Nanobody recognition of a DUF4160 protein from Geomonas

The target is a DUF4160 domain-containing protein from Geomonas, and the sequence used may be just one domain of it.

Target sequence: MPIISMFFGVIVYMFSHEEKGPSPPHVHAAYGDDYAIFSIQDGVLLEGKLPENKQILVQAWIEIHKEDLQADWCLAVSGQTPLPIKPLD

The binder is a 125-residue nanobody, with this starting sequence: QVQLVESGGGLVQTGGSLRLSCAASGRYDYVMAMGWFRQAPGKEREFVSSIRMLNGRTFYANSVKGRFTISRDNAKNTVYLQMNSLKAEDTAVYYCAASTKYYRDLRLEEKYAYWGQGTQVTVSS

In silico complex, binder last:
């Protein structure tokens, strides 16, 4: 399970991809029974929905760690495991 | 591509216990949920139990609540179904199933894209 961070009940994860074509960099986030997909580049919600307060936290976390997330995306596209990133605390 | 292999089926007397195992291989890192379904002769396949791999949330059919327990071992990419207080009506082929999507409700057969070959459980008097 490629979990890269966990904070305030949110689990953030990133899959490795087999397809080599260009894909928008993104992360997955889960909170209880809810999930969402966010763009790394601008934090925009691409799919799904989290409670508003959790969505704000994820978007802030993405902005703080954008460089690390972009590096993790490069690992994932190459089929390697993304590295953990510091949680919000 | 995810491959699923069930084990642990067999013959047991009413009131007895069995533990089923399902090991995932291939792209198992994409597996978000695993579950068990069963099919008795002449009946439709029905939901038994499922578990969300990310957070351990469990789901049970009403007919098995309190008797069956689903668990996971993420290090082995394996789920288990502990079946206690077995009844004749639990006799069926038990199938392991896996989903690669994060669904809110994991009781529905159509949520699962990958299936094992099944293992026979027979409960006799």
């Amino acid at each position: 399970m490629p979990i890269i961070s966990m904070f305030f009940g949110v689990i953030v994860y990133m899959f490795s991809h087999e397809e080599k074509g260009p894909s928008p960099p993104h992360v997955h986030a889960a909170y209880g029974d809810d999930y969402a997909i966010f763009s790394i580049q601008d934090g925009v919600l691409l799919e799904g929905k989290l409670p508003e307060n959790k969505q704000i936290l994820v978007q802030a976390w993405i902005e703080i760690h954008k460089e690390d997330l972009q590096a993790d995306w490069c690992l994932a596209v190459s089929g390697q495991t993304p590295l953990p990133i510091k949680p919000l605390d | 591509q995810v491959q699923l292999v069930e084990s642990g089926g067999g013959l047991v007397q009413t009131g007895g216990s069995l533990r089923l195992s399902c090991a995932a291989s291939g792209r198992y890192d994409y597996v978000m949920a695993m579950g068990w379904f069963r099919q008795a002769p002449g009946k439709e396949r029905e939901f038994v139990s499922s578990i969300r791999m990310l957070n351990g949330r469990t789901f049970y059919a009403n007919s098995v609540k309190g008797r069956f327990t689903i668990s996971r071992d993420n290090a082995k990419n394996t789920v288990y179904l502990q079946m206690n207080s077995l009844k004749a009506e639990d006799t069926a082929v038990y199938y392991c199933a896996a989903s690669t999507k994060y669904y809110r409700d994991l009781r529905l057969e159509e949520k699962y894209a990958y299936w094992g070959q099944g293992t026979q459980v027979t409960v006799s008097s």

Numbering runs sequentially along each chain and follows no antibody scheme. The site comprises target Ile11, Tyr13, Ala30, Asp34 and Tyr35 in strands, and Met1, Ile3, Phe15, Ser16, His17, Glu19, Gly32 and Asp33 in loops. The nanobody meets it with three loops of its own, CDR1, CDR2 and CDR3.

All structures and outcomes here are computed predictions, untested by experiment. Each mutant is made from and compared with the parent sequence, meaning the best design so far. Residues belong to the binder unless marked as the target's.

1. Leu54Ile, in CDR2, is predicted to bind more weakly. In the parent sequence, Leu54 lies against a hydrophobic patch formed by target Met1, Ile3, Ile11 and Tyr13. Isoleucine is equally nonpolar but branches closer to the backbone, which may alter the fit in this setting. The mutant cannot be placed reliably on the target, and leucine stays.

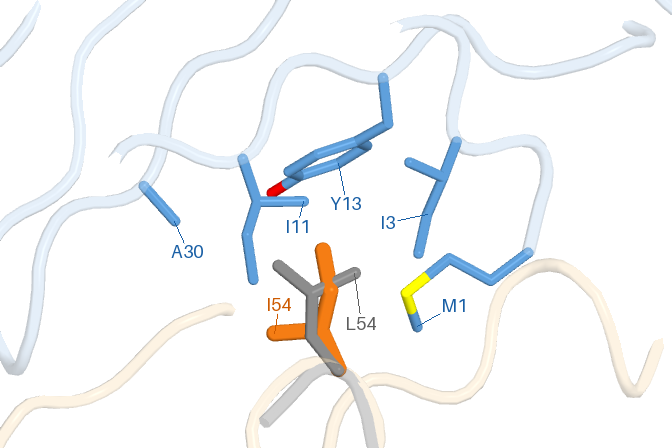
Leu54Ile beside target Met1, Ile3, Ile11 and Tyr13, with the old side chain gray, the new one orange and target residues blue. Here and below, any dashes link polar atoms that lie close in one sampled model; some don't hold up in repeat predictions, and the text doesn't count them.

2. Ala33Val/Leu54Ile/Tyr103Leu is inferior by the score. Neither Ala33 in CDR1 nor Tyr103 in CDR3 touches the target consistently, and the mutant's binding mode is uncertain. Leu54Ile could account for the decline, as it does alone, but the other edits evidently fail to rescue it.

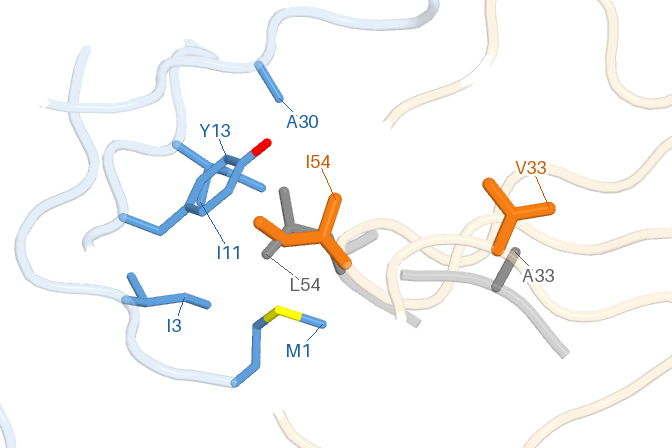
Leu54Ile and Ala33Val, with target Met1, Ile3, Ile11 and Tyr13.

3. With Tyr30Asn in CDR1, predicted binding is reduced. Tyr30 rests on target Phe15 and hydrogen-bonds to the backbone of target Ser16 and His17. Asparagine can still form hydrogen bonds but has no ring to lay against phenylalanine, a plausible reason why no dependable complex emerges.

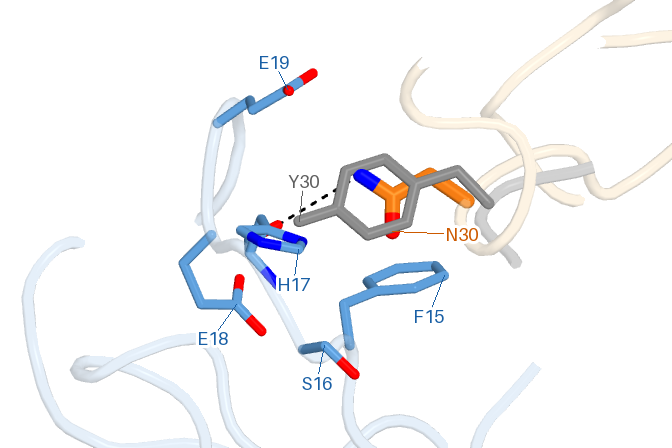
Tyr30Asn near target Phe15, Ser16 and His17.

4. Arg52Ala/Leu54Asp/Tyr102Val is predicted to bind far more weakly, with no clear placement on the target. Alanine removes the salt bridge from Arg52 in CDR2 to target Asp33, and aspartate brings a charge to the hydrophobic patch. Valine replaces a CDR3 ring that covers target Ala30, Asp33, Asp34 and Tyr35 and hydrogen-bonds to the target's Gly32 backbone. Any of these could be costly.

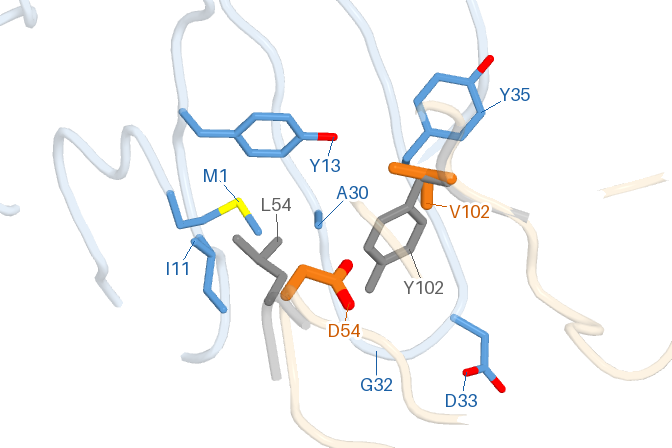
Tyr102Val and Leu54Asp overlaid on the parent's pose, with target Ile11, Tyr13, Ala30 and Tyr35.

5. Asp29Glu, in CDR1, leaves predicted binding essentially unchanged. Aspartate grazes target Met1 and Phe15, while the longer glutamate grazes target Met1 and Pro2. One marginal contact replaces another with the same charge, and the starting design remains the parent sequence.

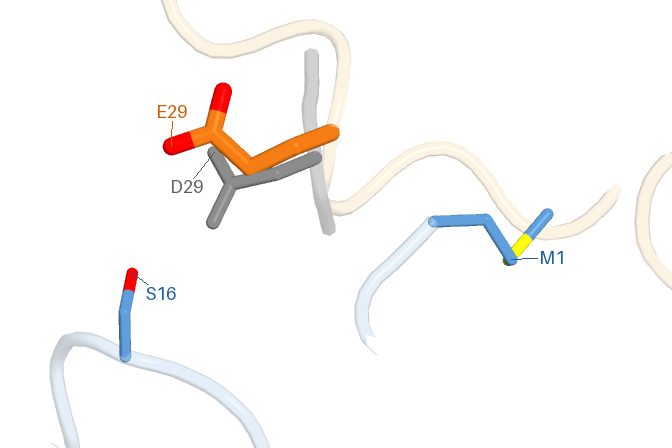
Asp29Glu beside target Met1 and Ser16.

6. Met32Gln/Leu54Ile/Tyr102Trp/Ala113Ser is superior by the score and becomes the parent sequence. In CDR1, Gln32 keeps methionine's contacts with target Met1 and Phe15, but hydrogen-bonds to target Tyr13 where methionine simply packed. Trp102 spreads a larger ring over the same residues as tyrosine, and its hydrogen bond goes to the backbone of target Asp33 instead of Gly32. Ile54 occupies leucine's patch, Ser113 in CDR3 has no lasting contact, and Asp29 gains a hydrogen bond to target His17. The new amide and larger ring are plausible contributors, though neither is tested alone.

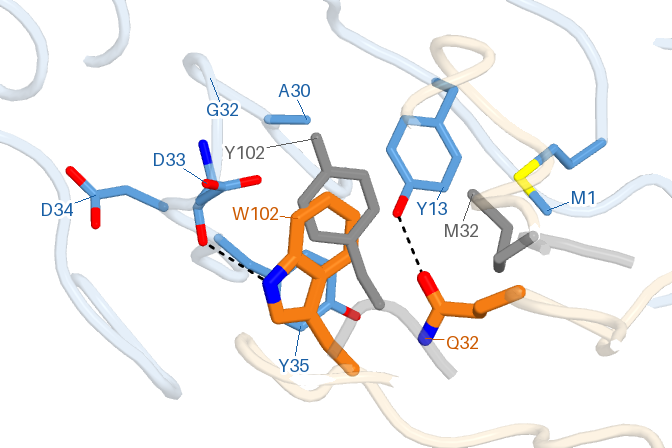
Tyr102Trp and Met32Gln among target Met1, Tyr13, Ala30, Asp33 and Tyr35.

7. Predicted binding is stronger with Tyr30His, which is carried forward. Histidine, like tyrosine, lies against target Phe15 and hydrogen-bonds to the target's His17 backbone, while Asp29 loses its bond to that residue. These contacts do not explain the gain. Taken with the asparagine result, they suggest that CDR1 position 30 suits a flat ring with a polar group.

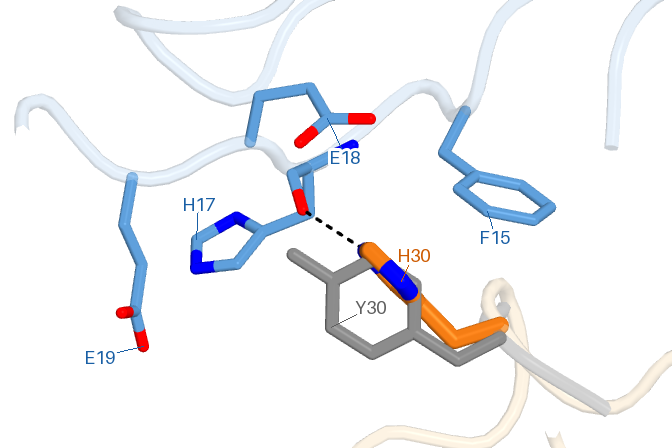
Tyr30His next to target Phe15 and His17.

8. Trp102Arg, in CDR3, is far inferior by the score, and the complex becomes ill-defined. A positive charge might seem suited to target Asp33 and Asp34. Tryptophan, however, also packs against target Ala30 and Tyr35, and flexible arginine probably cannot replace its broad, rigid face. This single edit suggests that an aromatic ring matters more here than complementary charge.

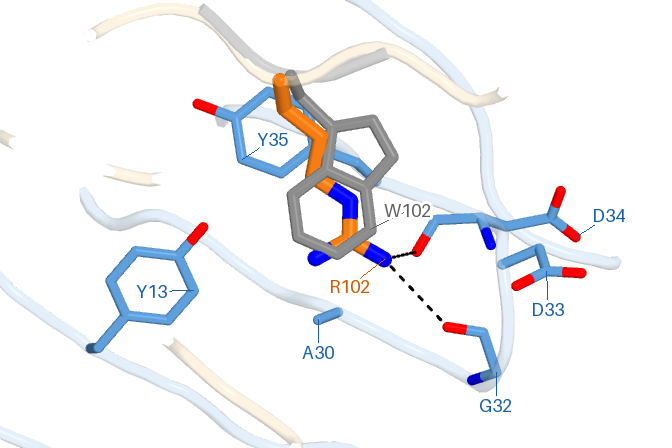
Trp102Arg with target Ala30, Asp33, Asp34 and Tyr35.

9. For Asn55Tyr/Arg104Tyr, predicted binding is much weaker and the binding mode is unresolved. Asn55 in CDR2 only brushes target Ile11 and Gly32, whereas Arg104 in CDR3 leans on target Asp33 and forms a salt bridge with target Asp34. Crowding at position 55 or loss of charge at 104 could be responsible.

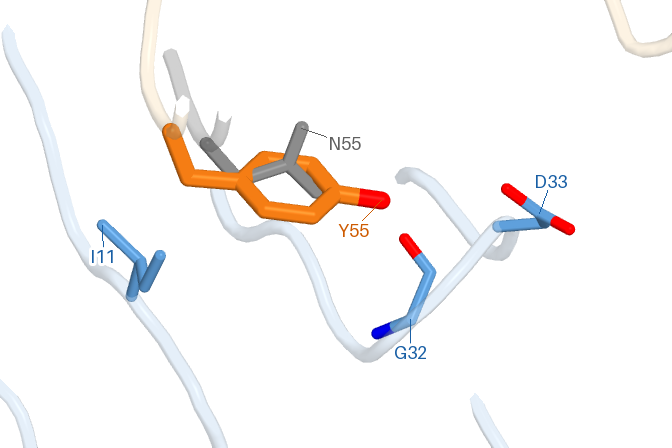
Asn55Tyr overlaid on the parent's pose, near target Ile11, Gly32 and Asp33.

10. Arg27Met/Asp29Pro/Ile54Glu/Asn55Leu greatly reduces predicted binding, leaving no trustworthy structure. In the parent's CDR1, Arg27 pairs with target Glu19, and Asp29 contacts target Phe15 and Ser16 and hydrogen-bonds to the backbone of target Met1 and Ser16. Methionine cannot form that ion pair, and proline constrains the loop. In CDR2, leucine replaces the lightly engaged Asn55 and glutamate puts an acid against the hydrophobic patch. Their separate costs are unknown.

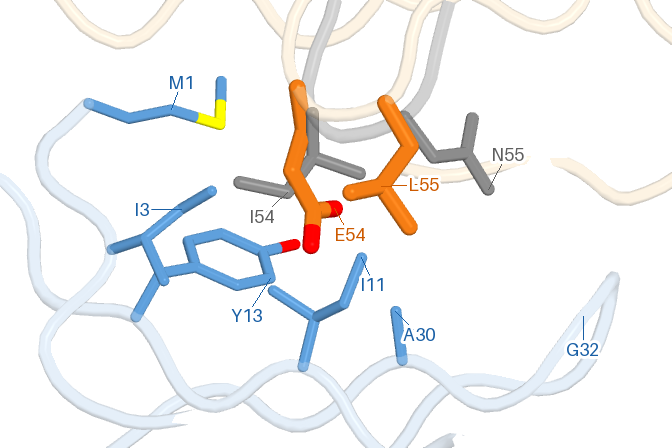
Ile54Glu and Asn55Leu overlaid on the parent's pose, with target Met1, Ile3, Ile11, Tyr13 and Gly32.

11. Ala33Val/Arg57Leu/Arg104Lys is predicted to bind more tightly and is adopted as the parent sequence. In CDR2, Leu57 packs against target Asp33 in place of arginine's salt bridge, and Phe59 joins it there. Lys104 keeps the salt bridge to target Asp34 and hydrogen-bonds to the target's Asp33 backbone, while Trp102 gives up its own bond to that backbone and its contact with target Asp34. Val33 makes no steady contact. The edits cannot be credited separately, but target Asp33 evidently does not need a charged partner at position 57.

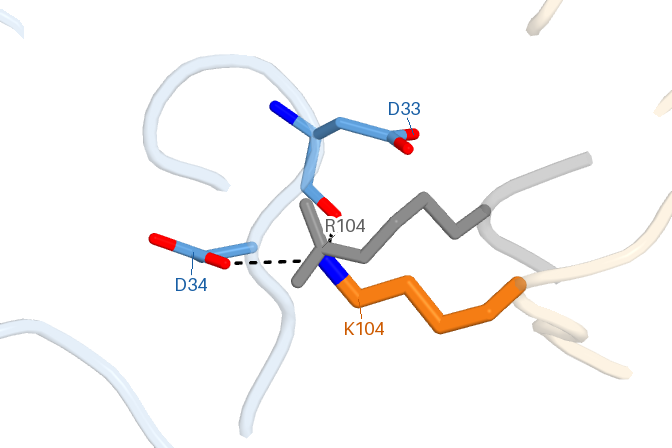
Arg104Lys beside target Asp33 and Asp34.

12. Val31Tyr/Lys104Gly is far inferior by the score and yields no reliable complex. Val31 in CDR1 scarcely reaches target Met1, and tyrosine adds considerable bulk there. Glycine removes the lysine side chain that pairs with target Asp34 and may loosen CDR3. Either edit could be the cause.

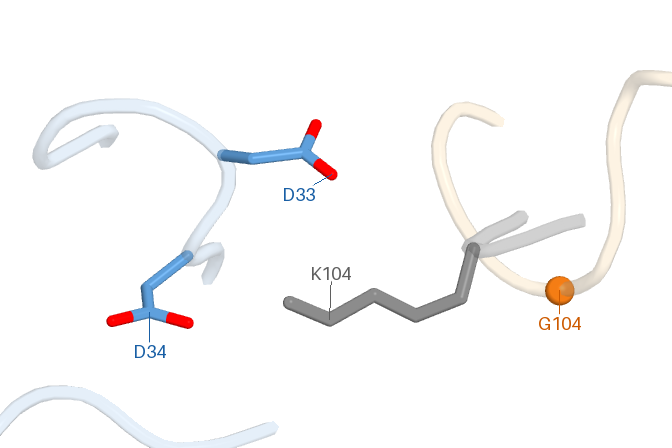
Lys104Gly overlaid on the parent's pose, with target Asp33 and Asp34.

13. With Ser99Asp/Tyr103Leu, predicted binding is improved, and both edits enter the parent sequence. Neither CDR3 position contacts the target steadily, before or after. Elsewhere, Asp29 gains a backbone-to-backbone hydrogen bond with target Met1, and the His30 bond moves from the backbone of target His17 to that of Ser16. Lys104 loses both its hydrogen bond and its salt bridge, so these appear dispensable here. The effect may be indirect, perhaps through loop shape.

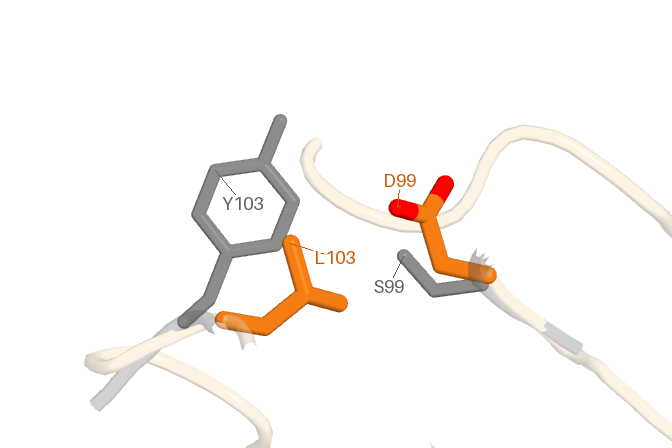
Ser99Asp and Tyr103Leu, with no target residue close enough to be drawn.

14. Asp29Glu/Val31Asn/Ile54Tyr/Phe59Tyr is predicted to bind much more weakly, and its position on the target is uncertain. The CDR1 edits alter Asp29, which bonds to target Met1 through its backbone, and the peripheral Val31. In CDR2, Phe59 acquires a hydroxyl near target Asp33, and a large ring replaces Ile54 on the hydrophobic patch. That ring may fit poorly, although its effect is not isolated.

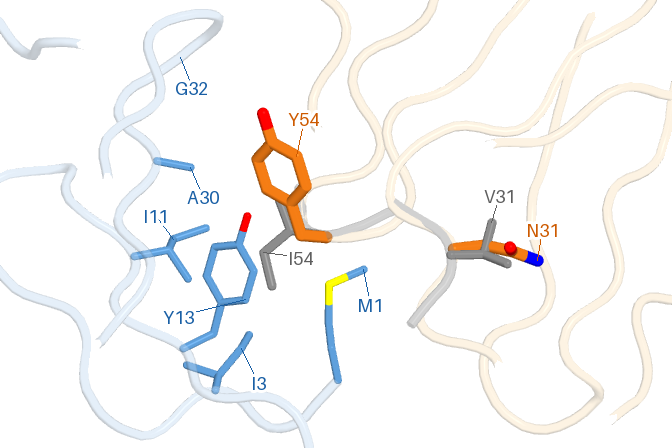
Ile54Tyr and Val31Asn overlaid on the parent's pose, with target Met1, Ile3, Ile11 and Tyr13.

15. Predicted binding is sharply reduced for Arg52Tyr/Ile54Tyr/Asn55Tyr, which finds no convincing placement. In the parent, Arg52 pairs with target Asp33, Ile54 covers the hydrophobic patch, and Asn55 hydrogen-bonds to the target's Gly32 backbone. Three tyrosines remove the charge and probably crowd this short stretch of CDR2.

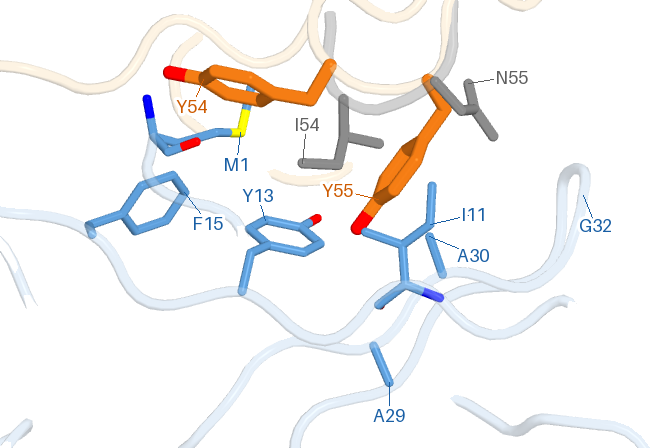
Asn55Tyr and Ile54Tyr overlaid on the parent's pose, near target Ile11, Tyr13 and Gly32.

16. Arg27Leu/Gln32Trp, in CDR1, is greatly inferior by the score, with no well-defined complex. Arg27 now only skims target His17 and Glu19, whereas Gln32 hydrogen-bonds to target Tyr13 and lies against target Phe15. Tryptophan is therefore the likelier cause, being bulky where slender methionine and glutamine both fit, but leucine may contribute.

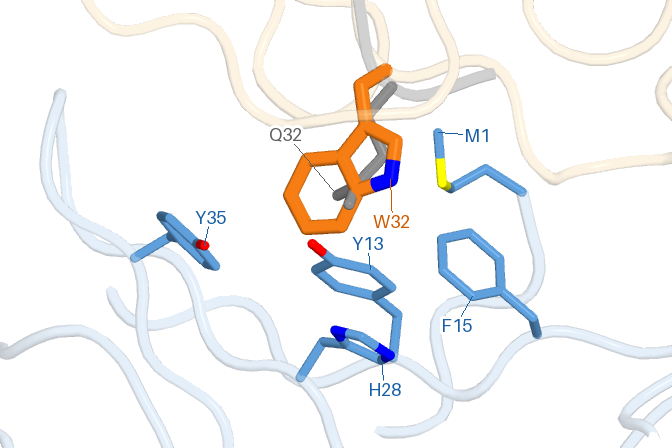
Gln32Trp among target Met1, Tyr13 and Phe15.

17. Ile54Leu, which restores the original CDR2 residue, gives weaker predicted binding, so isoleucine stays. Both side chains pack against target Met1, Ile3, Ile11 and Tyr13, and the contacts do not explain the difference. The preference is the reverse of that in mutant 1, so the choice between these isomers appears to depend on the rest of the binder.

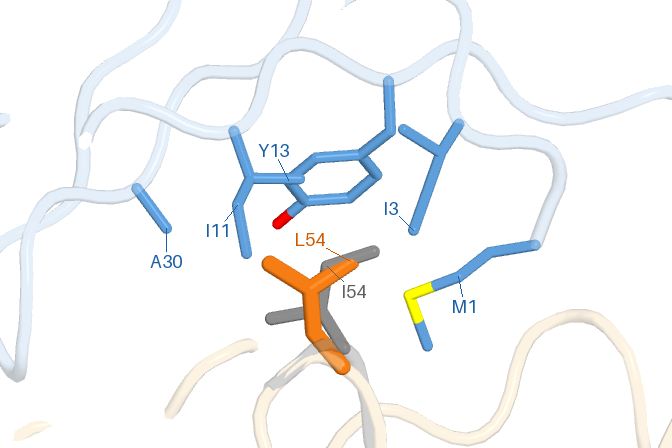
Ile54Leu with target Met1, Ile3, Ile11 and Tyr13.

The best design is mutant 13, which is far superior to the start by the score and has a confidently predicted interface. It carries Tyr30His/Met32Gln/Ala33Val/Leu54Ile/Arg57Leu/Ser99Asp/Tyr102Trp/Tyr103Leu/Arg104Lys/Ala113Ser.

Final sequence: QVQLVESGGGLVQTGGSLRLSCAASGRYDHVQVMGWFRQAPGKEREFVSSIRMINGLTFYANSVKGRFTISRDNAKNTVYLQMNSLKAEDTAVYYCAADTKWLKDLRLEEKYSYWGQGTQVTVSS

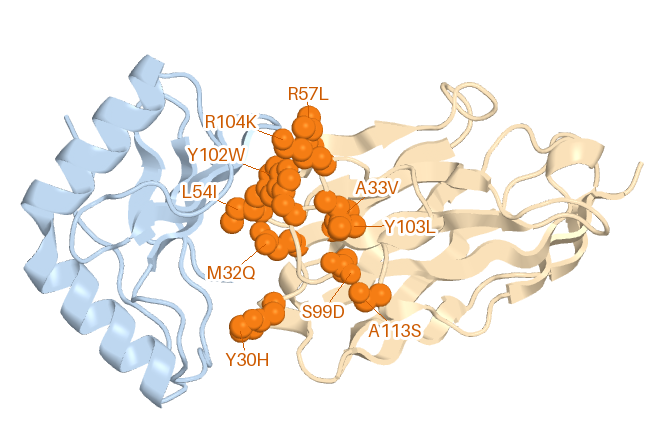
The whole final complex, with the target pale blue, the binder pale orange and side chains that differ from the start as orange spheres.

The predictions favor a binder that engages this target with all three loops. In CDR1, they favor a polar ring at position 30 against target Phe15, with histidine ahead of tyrosine, and a slender side chain at 32, where glutamine bonds to target Tyr13. The backbone of Asp29 adds a link to target Met1. In CDR2, position 54 suits a branched aliphatic residue on target Met1, Ile3, Ile11 and Tyr13, with isoleucine preferred in the final setting. Arg52 supplies the salt bridge to target Asp33, Leu57 and Phe59 pack against that same residue, and Asn55 bonds to the target's Gly32 backbone. In CDR3, position 102 suits a broad aromatic ring over target Ala30, Asp33 and Tyr35.

The clearest things to avoid are arginine at 102 and asparagine at 30, each unfavorable as a single edit. Acids or tyrosine at 54, large residues at 32 or 55, and removal of Arg52 or the positive charge at 104 also warrant caution, though they appear only in combination with other edits. Overall, the predictions favor well-fitted packing and hydrogen bonds over simply matching every target acid with a positive charge.